The target is the transcription elongation factor GreAB from a Lentisphaerota bacterium.

Target sequence: MAEILISREDCLRIEKAIAEQRSRHAGRDRDDLVRLEGELNRAKKVAVEDLSADVVALDREVTMIDLEDNSEETYRLVLPGQADVSRLRISVLAPIGAALLGYREGDQVEWPVPGGLRRLRIKRVTRPTVSAVGEGG

Starting binder sequence: MEERELEREERLFVEALQRLLGKRNMDFVYDFIFFFKYYMRKYKKLPEHKRRRFIEEMEKTIFEYFKNYLNIDDEEVLRKIVEEIMKIFKKFLR

A model of the two together, with the target as the first chain:
Amino acid sequence: MAEILISREDCLRIEKAIAEQRSRHAGRDRDDLVRLEGELNRAKKVAVEDLSADVVALDREVTMIDLEDNSEETYRLVLPGQADVSRLRISVLAPIGAALLGYREGDQVEWPVPGGLRRLRIKRVTRPTVSAVGEGG
Amino acid sequence: MEERELEREERLFVEALQRLLGKRNMDFVYDFIFFFKYYMRKYKKLPEHKRRRFIEEMEKTIFEYFKNYLNIDDEEVLRKIVEEIMKIFKKFLR
Repeated sequence: MAEILISREDCLRIEKAIAEQRSRHAGRDRDDLVRLEGELNRAKKVAVEDLSADVVALDREVTMIDLEDNSEETYRLVLPGQADVSRLRISVLAPIGAALLGYREGDQVEWPVPGGLRRLRIKRVTRPTVSAVGEGG
Repeated sequence: MEERELEREERLFVEALQRLLGKRNMDFVYDFIFFFKYYMRKYKKLPEHKRRRFIEEMEKTIFEYFKNYLNIDDEEVLRKIVEEIMKIFKKFLR
């Protein structure tokens, strides 16, 4: 399994989001979130300023190509509280979001779904071009 | 103004799914949009005589998907959820 890349700050934010999701549900853990936790544990962790621009990360847009039909989709990856389907902002805890996190442009990712395996290629990762994110720091 | 947004039909589909799945399952709504777009593209390229079987296979795939992600032990409850999802899908399959 490929080692993913993530900033230390984002790793902590995502681990917190997973813990919050888990505390809200009494049943067994989702298999994909257990896998994401394992990937985060094994991830190469860097300072935020050292995270390469071509890595899929929080607050970045990712364009992926479905290798079966060459269709393209572009989403912004966000924390669950920021998700907005109508604006194509996908929670990092959504199964597709978890499958993309930490991979780089050119990587092929496999998205295990019932009935098969989807193969996607990461075509482009883009940082937001404007300071429309009003969080400050 | 290059903000990407869902098309009107896709937004209506999302709203119907959100009503059915509730806030607790919002992560799956996003993932399901990706599946919906994928299956819609495949369906529209099929010859008419293959479309019925494709919908049957799609329903089975959706059932297994939600069984794996929703952790619903009661299969009758799960089957009803999938039936409602398929009703929503069929409104947009043309």

Every structure here is modelled, and every effect on binding comes from a computed assessment of the interface, not from an experiment.

We begin with F28Q+F35Q+R41Y, all in the binder's second helix. The starting design, our first baseline, has no reliable docking position, so the old residues have no known partners. The combination is predicted to be harmful. The variant cannot be placed confidently either, which leaves no contacts to explain the result, and we keep the baseline.

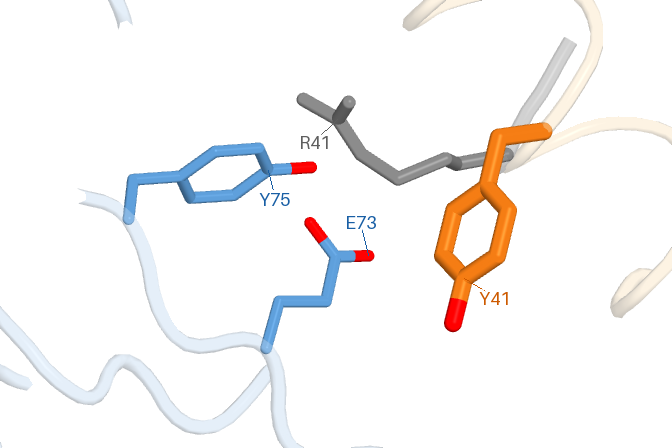
R41Y near target Glu73 and Tyr75, with the old binder laid onto the new pose, the old side chain gray, the new one orange and target residues blue. These views use one predicted model apiece and draw its polar contacts as dashes; the text counts only contacts that most of the models share.

Next comes R4G+Y30P+F34Y, again at positions without known partners. This variant is predicted to be helpful and becomes the baseline. A defined interface appears, with binder Pro30 against target Val85, Ile90 and Ile96. Binder Tyr34 hydrogen-bonds to target Asp66 and lies against Trp111 and Arg118, while the new glycine makes no lasting contact. A compact nonpolar ring plausibly suits the hydrophobic patch, and a hydroxyl its acidic edge, though we cannot divide the credit.

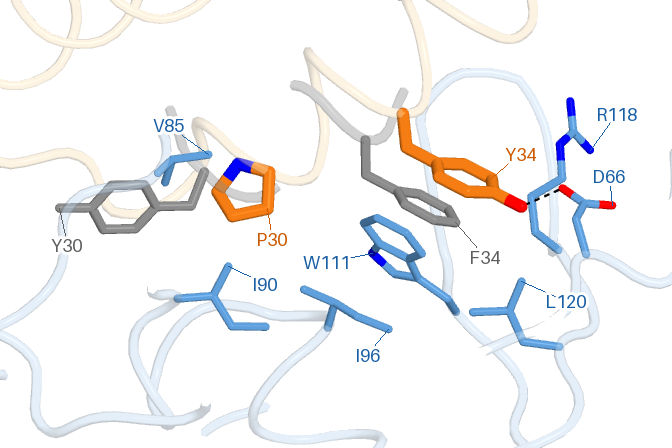
Y30P+F34Y with target Asp66, Val85, Ile90, Ile96, Trp111 and Arg118.

Y38K replaces a second-helix tyrosine that hydrogen-bonds to target Glu68 and rests on Arg118. The substitution is predicted to be helpful, so we carry it forward. The lysine has no steady partner, but binder Tyr34 now reaches target Val113. Perhaps removing one ring lets its neighbor settle, or a positive charge suits the nearby target acids.

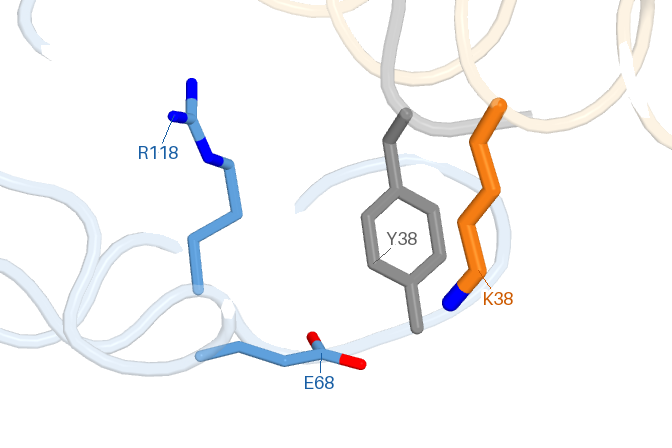
Y38K with target Glu68 and Arg118.

Now take E15A+Q18T+D31N. Binder Glu15 grazes target Ser86, and binder Gln18 hydrogen-bonds to target Asp84 and the Val85 backbone. Binder Asp31 touches target Pro95 and hydrogen-bonds to Trp111. Together the substitutions are predicted to be harmful. The pose shifts, and although binder Asn31 keeps the tryptophan bond, the shorter residues at 15 and 18 lose contact. Loosening the first helix from the target's loop may be the cost.

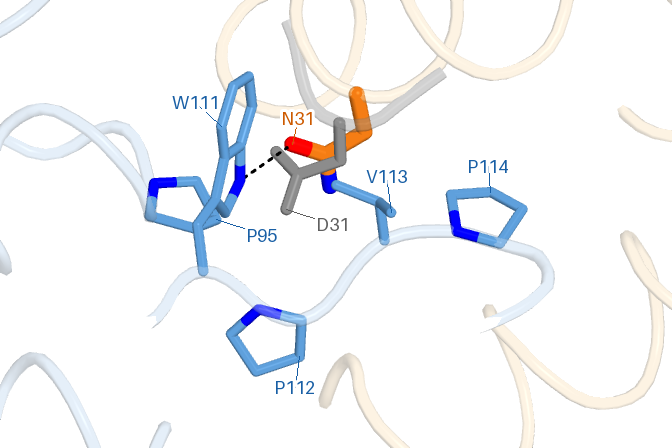
D31N with target Pro95, Trp111 and Val113.

In N25F+P30H+Y69L, the binder's loop asparagine only brushes the target, its proline sits on the hydrophobic patch, and its third-helix tyrosine hydrogen-bonds to target Asp32 and touches Pro95. This set is predicted to be harmful. Binder His30 trades target Ile96 for Tyr75, the leucine barely reaches target Arg30, and the phenylalanine has no partner. A larger, more polar ring may fit the patch poorly, and binder Gln18 also loses target Asp84.

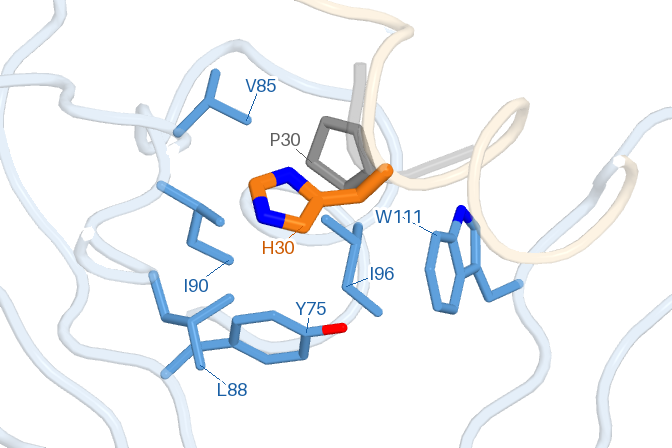
P30H with target Tyr75, Val85, Ile90, Ile96 and Trp111.

N25V+D31I+Y65W changes the same asparagine, the aspartate bonded to target Trp111, and a tyrosine that covers target Pro112, Val113 and Pro114 while bonding to the Pro112 backbone. The result is predicted to be harmful. Binder Ile31 and Trp65 still pack on the target, but both hydrogen bonds disappear, and the valine makes no steady contact. Extra nonpolar surface apparently does not make up for the lost polar contacts.

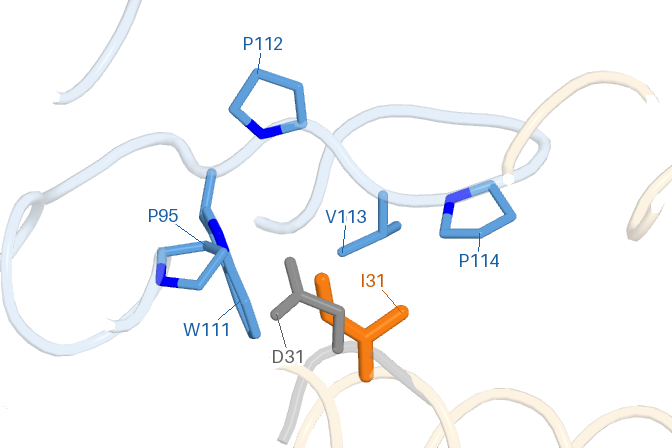
D31I with target Pro95, Trp111 and Pro114.

We turn to M1S+Y69Q+L70V. The methionine is free of the target, the tyrosine meets target Asp32 and Pro95, and the leucine leans on target Arg30. These substitutions are predicted to be helpful and enter the baseline. Binder Gln69 hydrogen-bonds to the backbone of target Pro112, while the serine and valine have no steady partners. The first helix also gains packing on target Val85, Ser86 and Leu88, so smaller residues may let the whole binder seat differently.

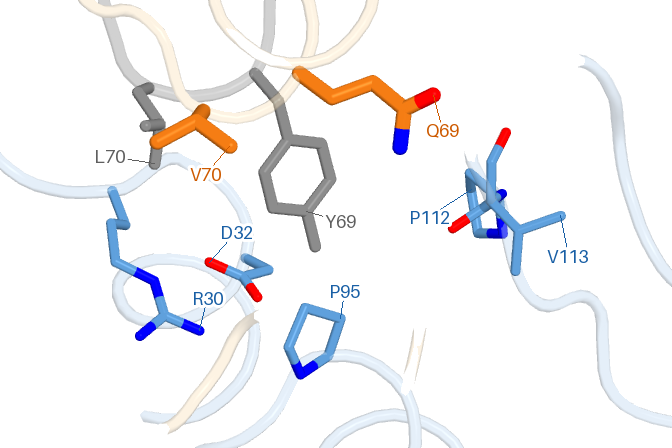
Y69Q+L70V with target Arg30, Asp32, Pro95 and Pro112.

F35Y+Y65D+Q69E alters a phenylalanine on target Pro114, a tyrosine on target Val113 and Pro114, and the glutamine just introduced. The variant is predicted to be harmful. All three new residues touch target Pro114, but the bond to Pro112 is gone, and binder Pro30 and Asp31 lose target Trp111. Two carboxylates are probably poor partners for this largely nonpolar loop.

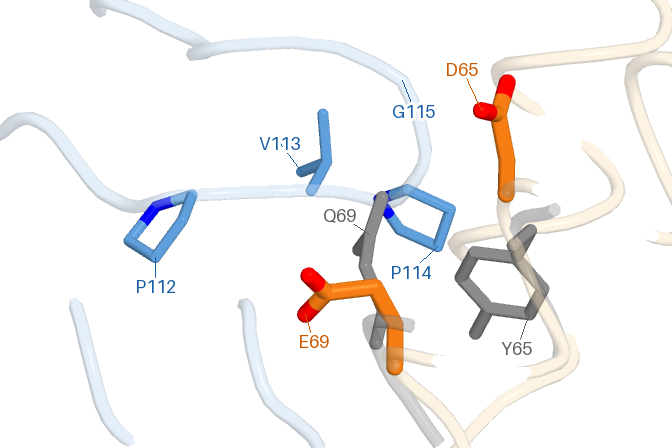
Q69E+Y65D with target Pro112, Val113, Pro114 and Gly115.

R11K acts alone on a first-helix arginine that rests against target Ser86. It is predicted to be harmless, with no real gain, and is not kept. Lysine makes the same contact, suggesting that either long, positive side chain will do.

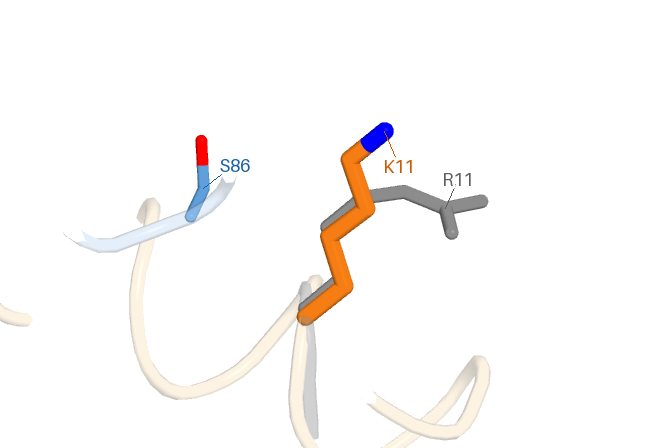
R11K with target Ser86.

Consider L6S+Y65I+N71E. The leucine packs against target Ser86 and Leu88, the tyrosine against Val113 and Pro114, and the asparagine skims target Arg28 and Asp31. This combination is predicted to be harmful. The glutamate gains a hydrogen bond to target His25, but the serine loses contact and the isoleucine keeps only target Pro114. Binder Gln18 also releases target Val85, so the lost packing likely outweighs the new bond.

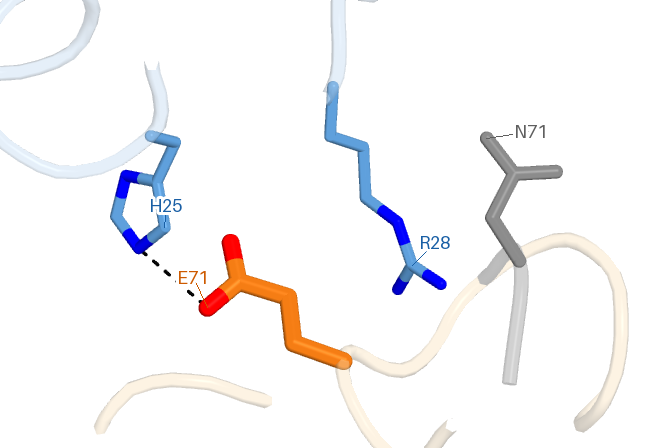
N71E with target His25 and Arg28, the old binder laid onto the new pose.

D27T+V29L+Y34W falls within the second helix. Binder Asp27 forms a salt bridge with target Arg30, hydrogen-bonds to Ser91 and touches Leu93 and Ala94. The valine meets target Val85, and the tyrosine Arg118. Here the change is predicted to be very harmful. The leucine and tryptophan retain those partners, but the threonine keeps only a hydrogen bond to target Arg30. Losing the aspartate's network is a likely cause, although the two bulkier residues may contribute, since first-helix contacts also fall away.

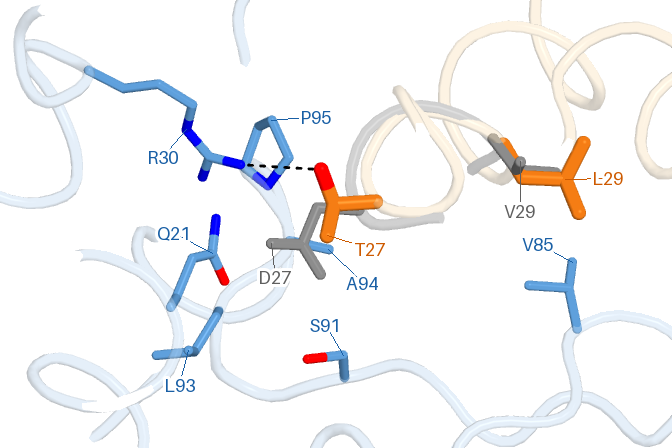
D27T+V29L with target Arg30, Val85, Ser91, Leu93 and Ala94.

With E5Q+E15I+N71S, we change a glutamate paired with target Arg87, another resting on target Ser86, and the loosely engaged asparagine. The set is predicted to be harmless but no improvement, and the baseline stays. The isoleucine preserves the packing, the serine has no partner, and the salt bridge is lost. That bridge seems dispensable, perhaps because water competes for such charges.

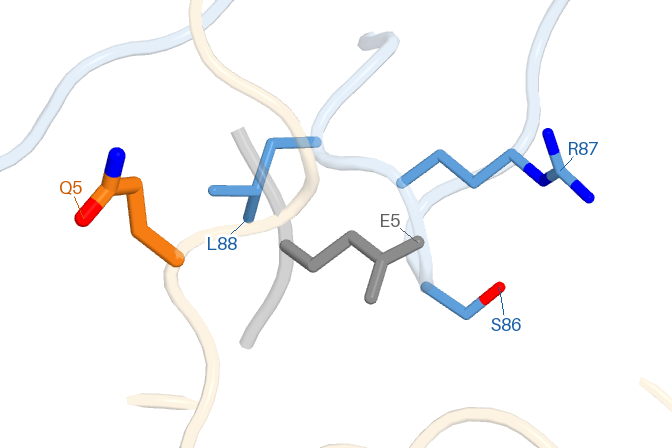
E5Q with target Ser86, Arg87 and Leu88.

V29E+Y39H+N71L replaces the valine on target Val85, a tyrosine grazing target Gly115, and that same asparagine. Their joint effect is predicted to be harmful. The glutamate still touches target Val85, the histidine loses contact, and the leucine lands on target Arg30. Meanwhile binder Gln18 lets go of target Val85. A charge beside that nonpolar residue may be unwelcome.

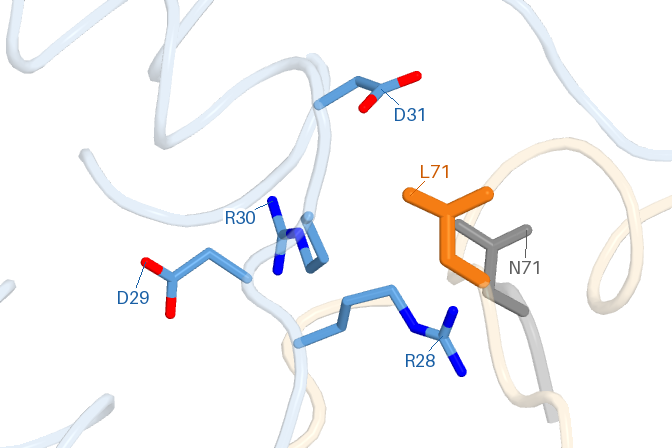
N71L with target Arg28, Asp29, Arg30 and Asp31.

E5K+Q18E+D31S revisits the binder's links to target Arg87, Val85 and Trp111, respectively. The variant is predicted to be harmless, essentially level with the baseline, which we retain. The first two links weaken or vanish, but binder Ser31 preserves the tryptophan bond and adds target Val113. Position 31 evidently can work without a charge.

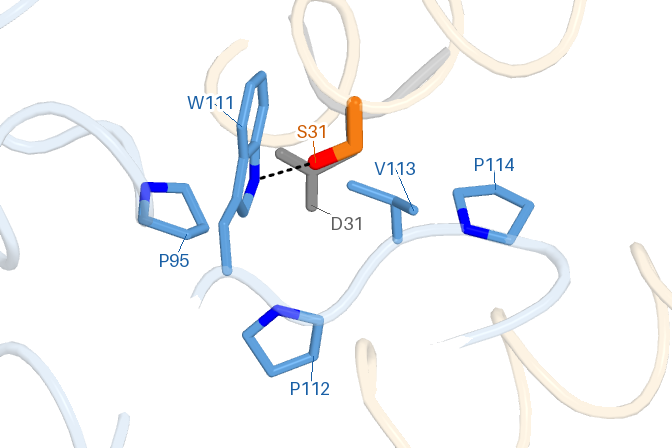
D31S with target Trp111 and Val113.

In E5K+P30K+D73E, the glutamate pairs with target Arg87, the proline contacts target Val85, Ile90 and Trp111, and the aspartate barely meets target Arg28. This trio is predicted to be severely harmful. No reliable pose remains. Because E5K was tolerated in the previous variant and D73E is conservative, the main suspect is a long, charged lysine on the hydrophobic patch.

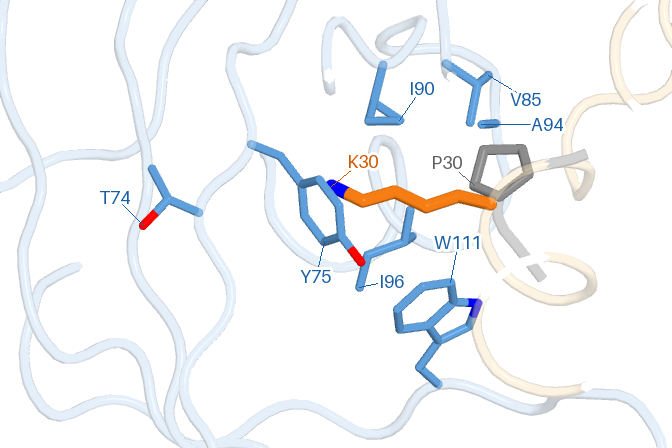
P30K with target Val85, Ile90, Ile96 and Trp111, the variant laid onto the earlier design's pose.

E2N+N25Y+F32V changes two residues without steady partners and a phenylalanine on target Pro114. The combination is predicted to be helpful, giving a new baseline. None of the new residues holds the target. Instead, binder Pro30 exchanges target Trp111 for Ile96, binder Asp31 reaches target Val113, and binder Tyr34 hydrogen-bonds to target Glu68. The benefit looks indirect, possibly a small adjustment of the second helix.

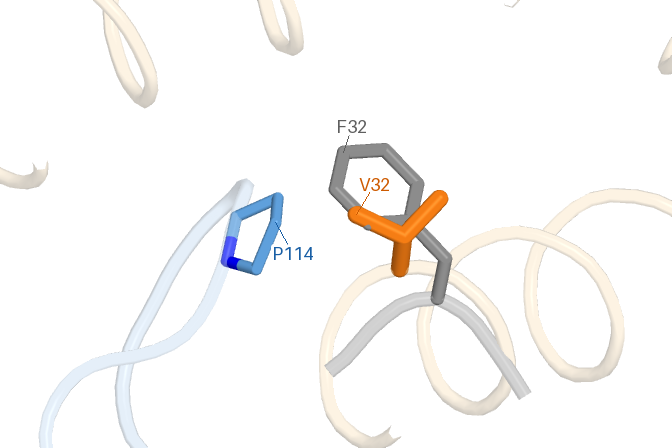
F32V with target Pro114.

Of the residues replaced in L20A+E56K+T61S, only the threonine touches the target, at Pro114. The variant is predicted to be harmless, without benefit, and is set aside. The serine merely skims target Pro114 and Gly115, and binder Tyr34 loses its bond to target Glu68. Neither contact appears essential.

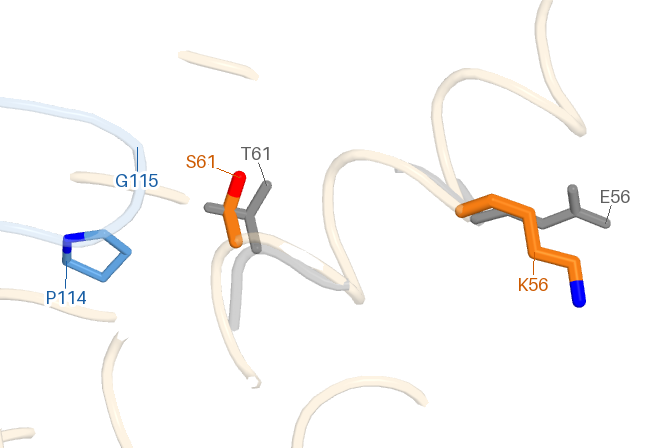
T61S+E56K with target Pro114 and Gly115.

Y34F+F35N+Q69E alters the tyrosine on target Glu68, Val113 and Arg118, the phenylalanine on target Pro114, and the glutamine on target Pro112. It is predicted to be strongly harmful. Binder Phe34 keeps the packing without the hydrogen bond, binder Asn35 still touches target Pro114, and the glutamate loses contact. Since that bond was just lost at no apparent cost, the missing ring at 35 and the charge at 69 may matter more.

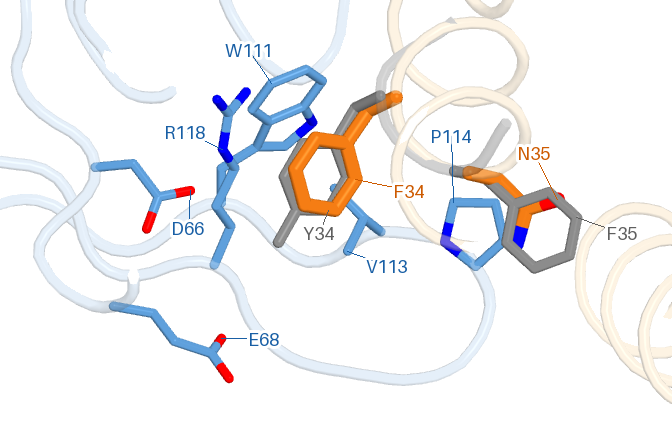
Y34F+F35N with target Glu68, Val113, Pro114 and Arg118.

The best design is therefore the baseline established by E2N+N25Y+F32V. It has a confidently modelled interface and is predicted to bind far better than the start.

Final binder sequence: SNEGELEREERLFVEALQRLLGKRYMDFVPDVIYFFKKYMRKYKKLPEHKRRRFIEEMEKTIFEYFKNQVNIDDEEVLRKIVEEIMKIFKKFLR

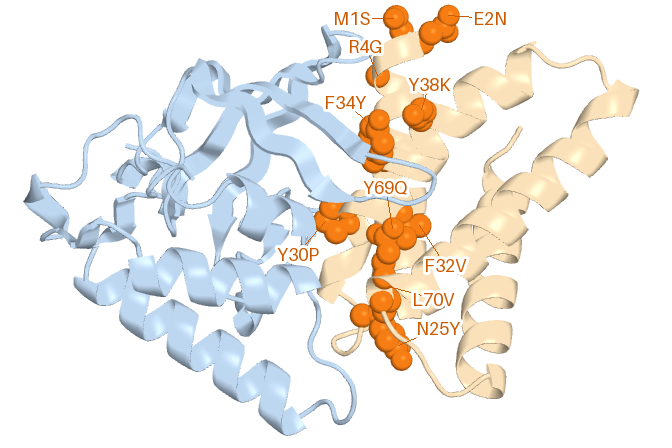
The final complex, with the target pale blue, the binder pale orange and side chains that differ from the start as orange spheres.

What does this target want? With the caution that most substitutions were tested in groups, the predictions favor an interface centered on the binder's second helix. They favor compact, nonpolar residues at binder positions 29 and 30, especially proline against target Val85, Ile90 and Ile96. Binder position 27 is best served by aspartate facing target Arg30, and 31 by a small hydrogen-bond acceptor facing target Trp111. Tyrosine at 34 suits target Val113 and Arg118, while binder Lys38 and Arg41 end up paired with target Glu68 and Asp69.

On the flanks, the predictions favor aromatic rings at binder positions 35 and 65 around target Pro114, neutral glutamine at 69 beside target Pro112, and a first helix that stays against target Val85 and Ser86. They argue against bulk or charge at binder position 30, acids at 29, 65 and 69, and giving up the salt bridge at 27.